Nanobody mutants against a PEGA domain-containing protein

Target, the PEGA domain-containing protein of Hydrogenovibrio sp. SC-1: MKLNYFLVFFVALNILGCGGKNDTEPGGLDCTTSVYPGIAVYVFDQETDSPISCGATVVIGNGSFTETVTEVNLYDGFEGNCINFGALEGMVGKGSYTVIVSKVGYQDYVATDVEVVEGYCGVITTDVEVYLSK

Starting nanobody, numbered sequentially along the chain: QVQLAESGGGLVQAGGSLRLSCAASGRISDAYTMGWFRQAPGKERDFVAGIFMSTGNTYYADSVKGRFTITRDNYKNTLYLQMDSLKPEDTAVYYCKGLFRSDGGNGRYYVWGQGTLVTVSS

Computed backbone of the complex, before any changes:
């Protein structure tokens, strides 16, 4: 077996590595203590396409776990009214989830098999655009 | 981290048009979402228009639908807001906002621009 095939394979694995830097460089990156949401849900009115995330409830679960999210993430340093073009963020990890979205005046929405995967620095957020019908 | 800078604000008569630009110091194709917000004097900051960068789907506040158009140029790393049929109630400081991927691809952070003033006279 030629050595260059193994070298090419190892280089490809290193290219799939964290941070876009190879494993031999310190300071690759941001595998910091930051914790990221596994799922971020943006909610829209299906008829008008208006963002309506404020006042929505998102339930994220699987057979052994449930998380309920009722506040749109405003991020640090931004205070005031809820912003409808924003996400309800579930802090779930790697897994497959059912996502239930409800809001007063709308029919519930259910998404199954919402997958959350991990990259080299932890969870990669899955963004979900949800359209609600009245 | 990416920085955002708005330009194109100014004074315009009601019924007129302006085009705002938001120049990014990095690749906007790496953003998750970008959008325009505005803050009128004495008011809270309100949503105007948004775009999902992966799908190109665009969204508007009811007060601007049919009058404003959000677009992007991934080559110039610039987000635009075309504002037509301007009204005095559109007077505000307009802010560009982006949700960007942090180094390593796992994290995300919001960036706001410093704003550009739009004044619509009657």
């Amino acid at each position: 077996m030629k050595l260059n095939y193994f070298l090419v394979f190892f280089v490809a694995l290193n290219i799939l590595g964290c941070g876009g830097k190879n494993d031999t460089e310190p300071g690759g990156l941001d595998c910091t203590t930051s914790v990221y949401p596994g799922i971020a849900v943006y909610v829209f009115d299906q008829e008008t396409d208006s963002p309506i995330s404020c006042g929505a409830t998102v339930v994220i679960g699987n057979g052994s776990f449930t998380e309920t999210v009722t506040e749109v993430n405003l991020y640090d340093g931004f205070e005031g009214n809820c912003i409808n073009f924003g996400a309800l963020e579930g802090m779930v990890g790697k897994g497959s989830y059912t996502v239930i979205v409800s809001k007063v005046g709308y029919q519930d929405y259910v998404a199954t098999d919402v997958e959350v995967v991990e990259g080299y620095c932890g969870v990669i957020t899955t963004d979900v655009e949800v359209y609600l019908s009245k | 981290q990416v920085q955002l800078a708005e330009s194109g604000g100014g004074l315009v008569q009601a019924g007129g048009s302006l085009r705002l630009s938001c120049a990014a110091s990095g690749r906007i194709s790496d953003a998750y979402t970008m959008g325009w917000f505005r803050q009128a004097p004495g008011k809270e900051r309100d949503f105007v228009a948004g775009i999902f960068m992966s799908t190109g789907n665009t969204y508007y506040a009811d007060s601007v639908k049919g009058r404003f158009t959000i677009t992007r140029d991934n080559y110039k790393n610039t987000l635009y807001l075309q504002m037509d049929s301007l009204k005095p109630e559109d007077t505000a400081v307009y802010y560009c906002k982006g949700l960007f991927r942090s180094d390593g691809g796992n994290g995300r952070y919001y960036v706001w621009g410093q704003g550009t003033l739009v004044t619509v006279s009657s």

All structures and binding effects described here are computed predictions, not laboratory measurements.

1. With glutamine in place of the nanobody's Tyr32, in CDR1, predicted binding is essentially unchanged. Tyrosine only grazes the target's Asp127, whereas glutamine hydrogen-bonds to it, but framework Trp112 loses contact with the target's Phe78. The starting design remains the baseline.

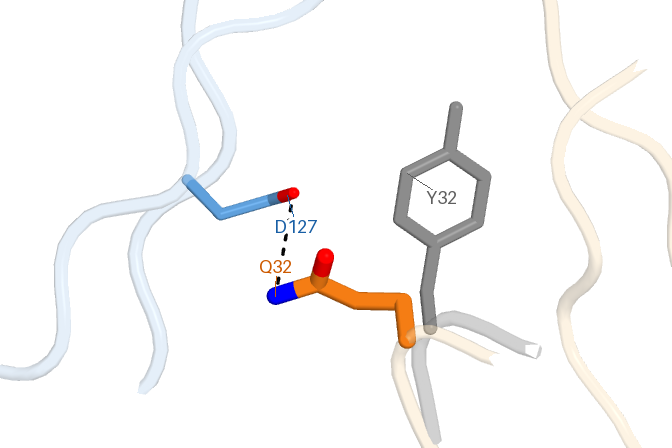
Glutamine in place of Tyr32 near the target's Asp127, with the old side chain gray, the new one orange and target residues blue. Here and below, any dashes link polar atoms that lie close in one sampled model; the discussion ignores those that don't recur across predictions.

2. Proline in place of Tyr32, with serine in place of Arg101 and tyrosine in place of Gly105 in CDR3, is predicted to stabilize the complex. Tyr105 rests against the target's Leu29 and Asp30, where glycine made no lasting contact, and the nanobody's Thr55 gains a hydrogen bond to the target's Glu129. Position 32 still only skims the target's Asp127, and position 101 has no persistent contact before or after. No single mutation can be credited, and all three enter the baseline.

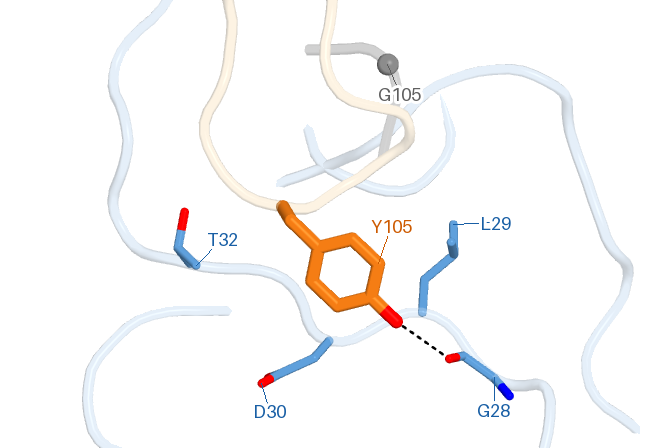
Tyrosine in place of Gly105 near the target's Leu29 and Asp30, with the old nanobody overlaid on the new pose.

3. Isoleucine in place of Asn57, in CDR2, is predicted to improve binding. A hydrogen bond to the target's Glu129 gives way to contacts with its Phe44, Asp49, Pro51 and Tyr131, a largely nonpolar patch that probably suits a hydrocarbon side chain. The pose also shifts, with the nanobody's Phe37 moving from the target's Ile83 to Leu74 and Tyr75. This mutant becomes the baseline.

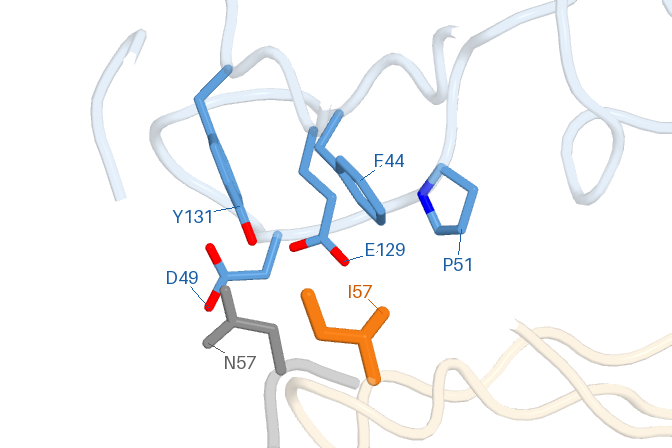
Isoleucine in place of Asn57, with the target's Phe44, Asp49, Pro51, Glu129 and Tyr131.

4. A mutant with lysine in place of Pro32 scores above the baseline. Proline touches only the target's Asp127, while lysine also lies along Tyr42 and forms a salt bridge with Glu129. A long, positively charged side chain seems to fit this acidic spot, although the nanobody's Ser54 loses a hydrogen bond to Glu129 and its Thr33 leaves Tyr42. Lys32 is carried forward.

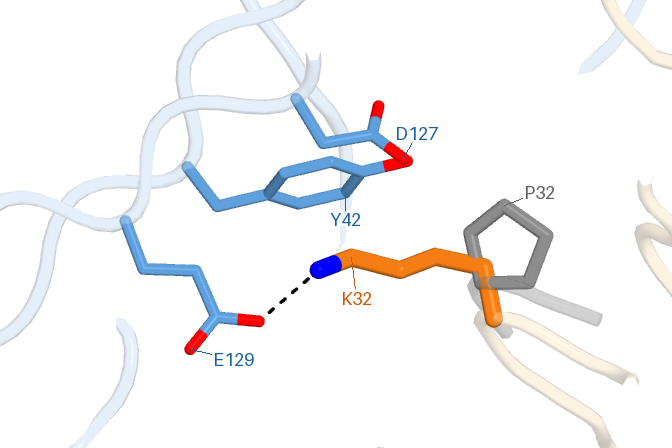
Lysine in place of Pro32, with the target's Tyr42, Asp127 and Glu129.

5. Asparagine in place of Ile57 is strongly disfavored by the calculation. The restored asparagine gives up the target's Phe44, Asp49 and Pro51 and only brushes Tyr131, while the nanobody's Tyr59 loses its hydrogen bond to the target's Asn84. The reversal supports the inference that position 57 needs nonpolar packing, and Ile57 stays.

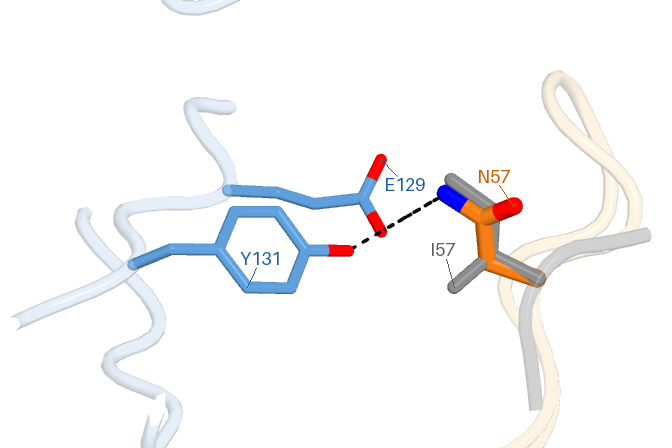
Asparagine in place of Ile57 near the target's Glu129 and Tyr131, with the old nanobody overlaid on the new pose.

6. Isoleucine in place of Arg108, in CDR3, is predicted to destabilize the complex. Arginine forms salt bridges with the target's Glu89 and Asp127, hydrogen-bonds to Tyr42 and leans on Thr125. Isoleucine instead meets the target's Tyr36, with a backbone hydrogen bond that apparently cannot make up for the lost charge pairing. The baseline keeps Arg108.

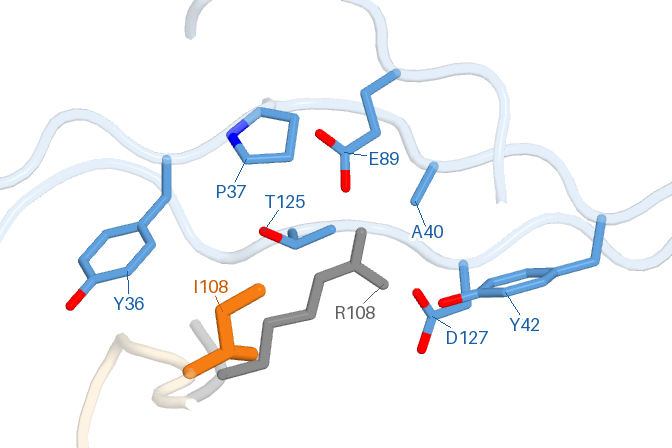
Isoleucine in place of Arg108, with the target's Tyr36, Tyr42, Glu89, Thr125 and Asp127.

7. With proline in place of Tyr105, the mutant scores level with the baseline. In the current pose, tyrosine sits against the target's Tyr120 and makes a backbone-to-backbone hydrogen bond with Cys121. Proline loses that bond but touches both residues, suggesting that an aromatic ring is dispensable here. Tyr105 is retained.

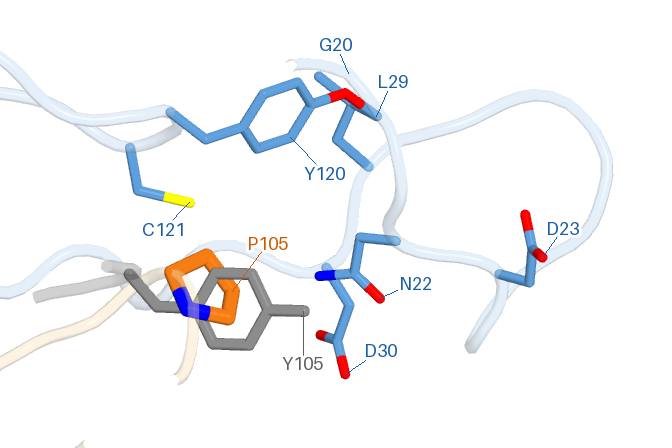
Proline in place of Tyr105, with target residues including Leu29, Tyr120 and Cys121.

8. Arginine in place of Tyr59, in CDR2, is predicted to impair binding severely. Tyrosine nestles among the target's Pro51, Ile83, Asn84 and Phe85 and hydrogen-bonds to Asn84. Arginine keeps only glancing contacts, and the nanobody's Lys97 loses its hydrogen bond to the backbone of the target's Leu74. A flexible, charged side chain likely fits this mostly nonpolar surface poorly, and the mutation is dropped.

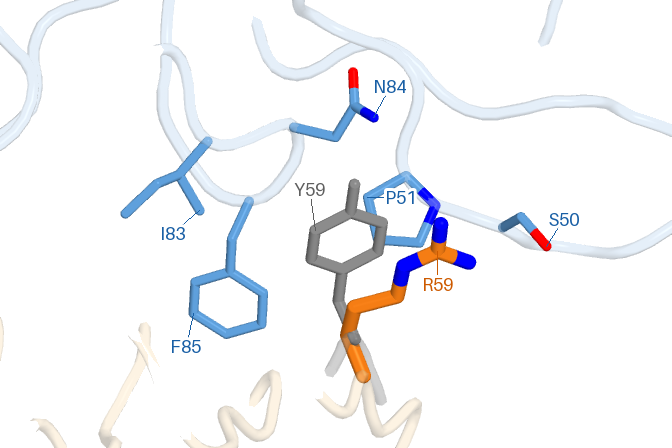
Arginine in place of Tyr59, with the target's Pro51, Ile83, Asn84 and Phe85.

9. The mutant with phenylalanine in place of Lys32, serine in place of Thr33 and lysine in place of Tyr110 scores below the baseline. Phe32 keeps lysine's neighbors but cannot form the salt bridge with the target's Glu129. Ser33, in CDR1, stays against the target's Phe85 and adds a hydrogen bond to Tyr75. Lys110, in CDR3, still touches the target's Tyr75 and now pairs with Asp76. The lost charge at position 32 may be responsible, but the effects cannot be separated, and none of the mutations is kept.

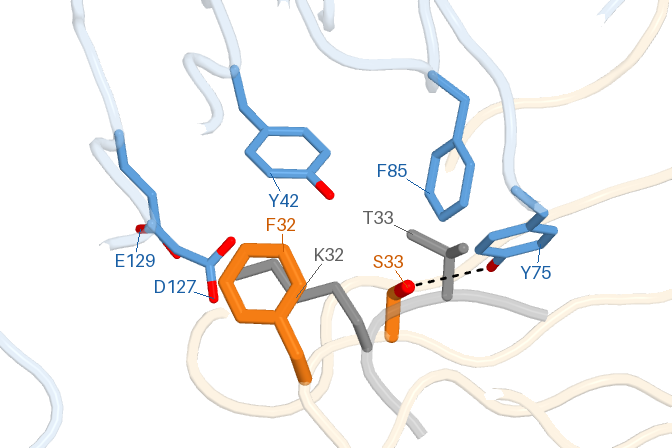
Phenylalanine in place of Lys32 and serine in place of Thr33, with the target's Tyr42, Tyr75, Phe85, Asp127 and Glu129.

10. The calculation disfavors isoleucine in place of Tyr59. Isoleucine holds on to the target's Pro51, Asn84 and Phe85 but loses Ile83 and the hydrogen bond to Asn84. The penalty is smaller than with arginine, suggesting that nonpolar bulk does part of the job and tyrosine's reach and hydroxyl do the rest. Tyr59 stays.

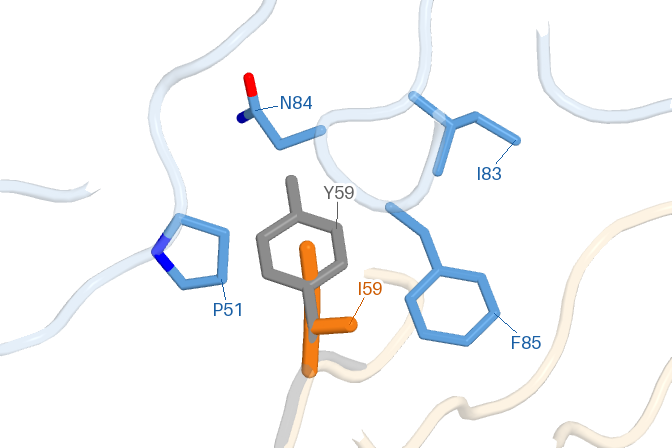
Isoleucine in place of Tyr59, with the target's Pro51, Ile83, Asn84 and Phe85.

11. Glycine in place of Ser54, in CDR2, has no clear effect on predicted binding. Serine only grazes the target's Glu129 in the baseline, so there is probably little to lose when glycine makes no lasting contact. The baseline is unchanged.

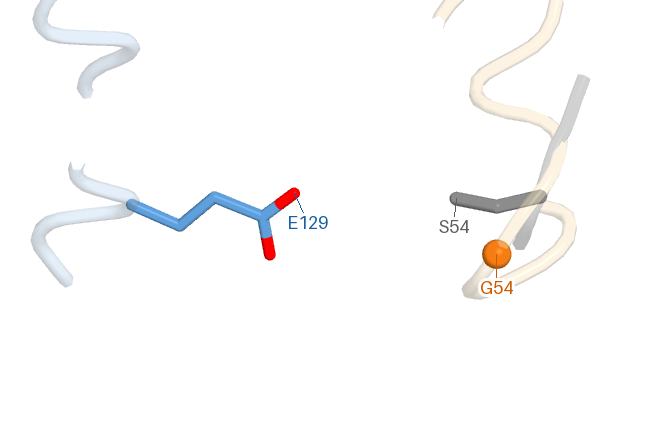
Glycine in place of Ser54 near the target's Glu129.

12. Glutamine in place of Ile51, also in CDR2, is neutral in the calculation. Both side chains make only marginal contact with the target's Phe85, which may be why the change in polarity matters little. Ile51 remains.

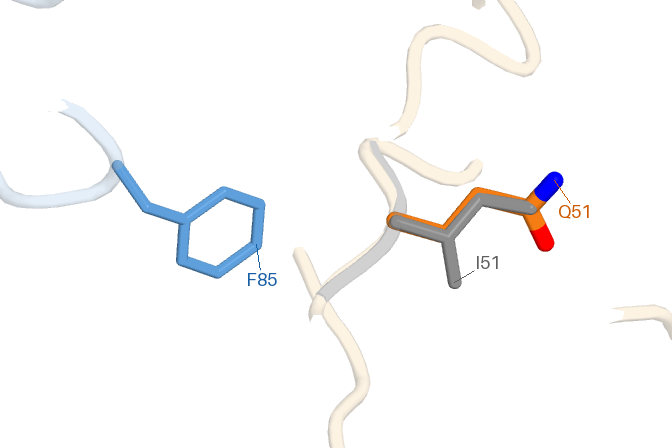
Glutamine in place of Ile51 near the target's Phe85.

13. Together, leucine in place of Phe52, lysine in place of Gly104 and aspartate in place of Tyr110 leave the complex's predicted stability about the same. In CDR2, Leu52 keeps the target's Phe44 but loses Tyr42 and Phe85. In CDR3, Lys104 turns a faint contact with the target's Tyr120 into a backbone-to-backbone hydrogen bond, while Asp110 trades packing against the target's Tyr75 and Asp76 for a hydrogen bond to the Asp76 backbone. The nanobody's Ser54 and Ile57 also regain the target's Glu129 and Tyr131, respectively. Gains and losses may cancel, and the baseline stands.

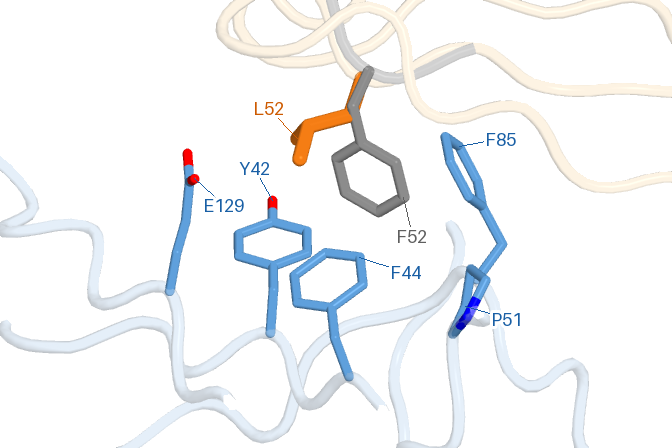
Leucine in place of Phe52, with the target's Tyr42, Phe44, Pro51, Phe85 and Glu129.

14. Leucine in place of Arg108 is predicted to destabilize the complex greatly. The model cannot place this mutant reliably, so its contacts cannot explain why it fares worse than isoleucine. Neither residue can form arginine's salt bridges with the target's Glu89 and Asp127, a likely shared cause. Arg108 stays.

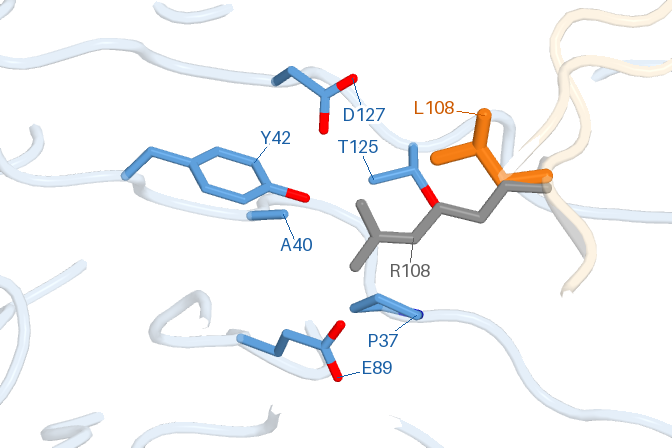
Leucine in place of Arg108 near the target's Tyr42, Glu89, Thr125 and Asp127, with the mutant overlaid on the earlier pose.

15. A mutant with threonine in place of Gly107, in CDR3, scores on a par with the baseline. Glycine skims the target's Tyr36 and Val123 through Thr125, whereas threonine rests on Cys121. The nanobody's Asn106 gains contact with the target's Ile124, and its Arg108 gains a hydrogen bond to Thr125. The contacts do not explain the lack of benefit, and Gly107 is retained.

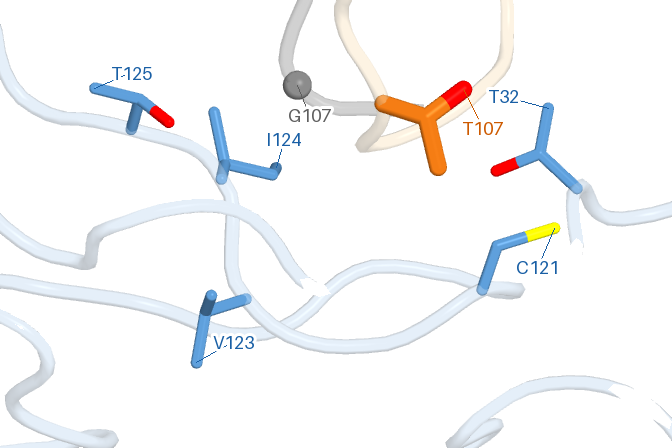
Threonine in place of Gly107, with the target's Cys121, Val123, Ile124 and Thr125.

The best design overall is mutant 4, which carries Lys32, Ile57, Ser101 and Tyr105. It scores far above the starting nanobody, and its interface is predicted with confidence.

Final sequence: QVQLAESGGGLVQAGGSLRLSCAASGRISDAKTMGWFRQAPGKERDFVAGIFMSTGITYYADSVKGRFTITRDNYKNTLYLQMDSLKPEDTAVYYCKGLFSSDGYNGRYYVWGQGTLVTVSS

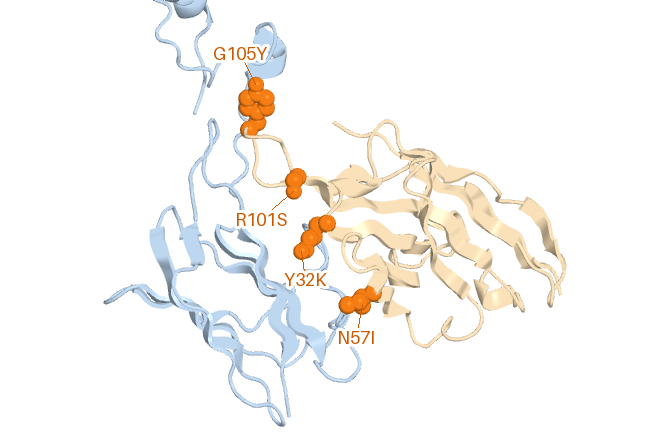
The final complex, with the target pale blue, the nanobody pale orange and the side chains that differ from the start as orange spheres.

The predictions favor positive charge facing the target's acidic strand residues: arginine at nanobody position 108 for Glu89 and Asp127, and lysine at 32 for Glu129. Next to these, they favor nonpolar cover from CDR2, with isoleucine at 57 against the target's Phe44 and Pro51, and tyrosine at 59 spanning Pro51, Ile83 and Phe85 while hydrogen-bonding to Asn84. The nanobody's Phe37, Phe47 and Trp112 cover the target's Leu74 and Tyr75 in the model, though their importance is untested.

Nanobody positions 51, 54, 105 and 107 tolerate the substitutions tried, and extra contacts alone do not ensure better predicted binding. The calculation argues against isoleucine or leucine at 108, asparagine at 57, and arginine or isoleucine at 59.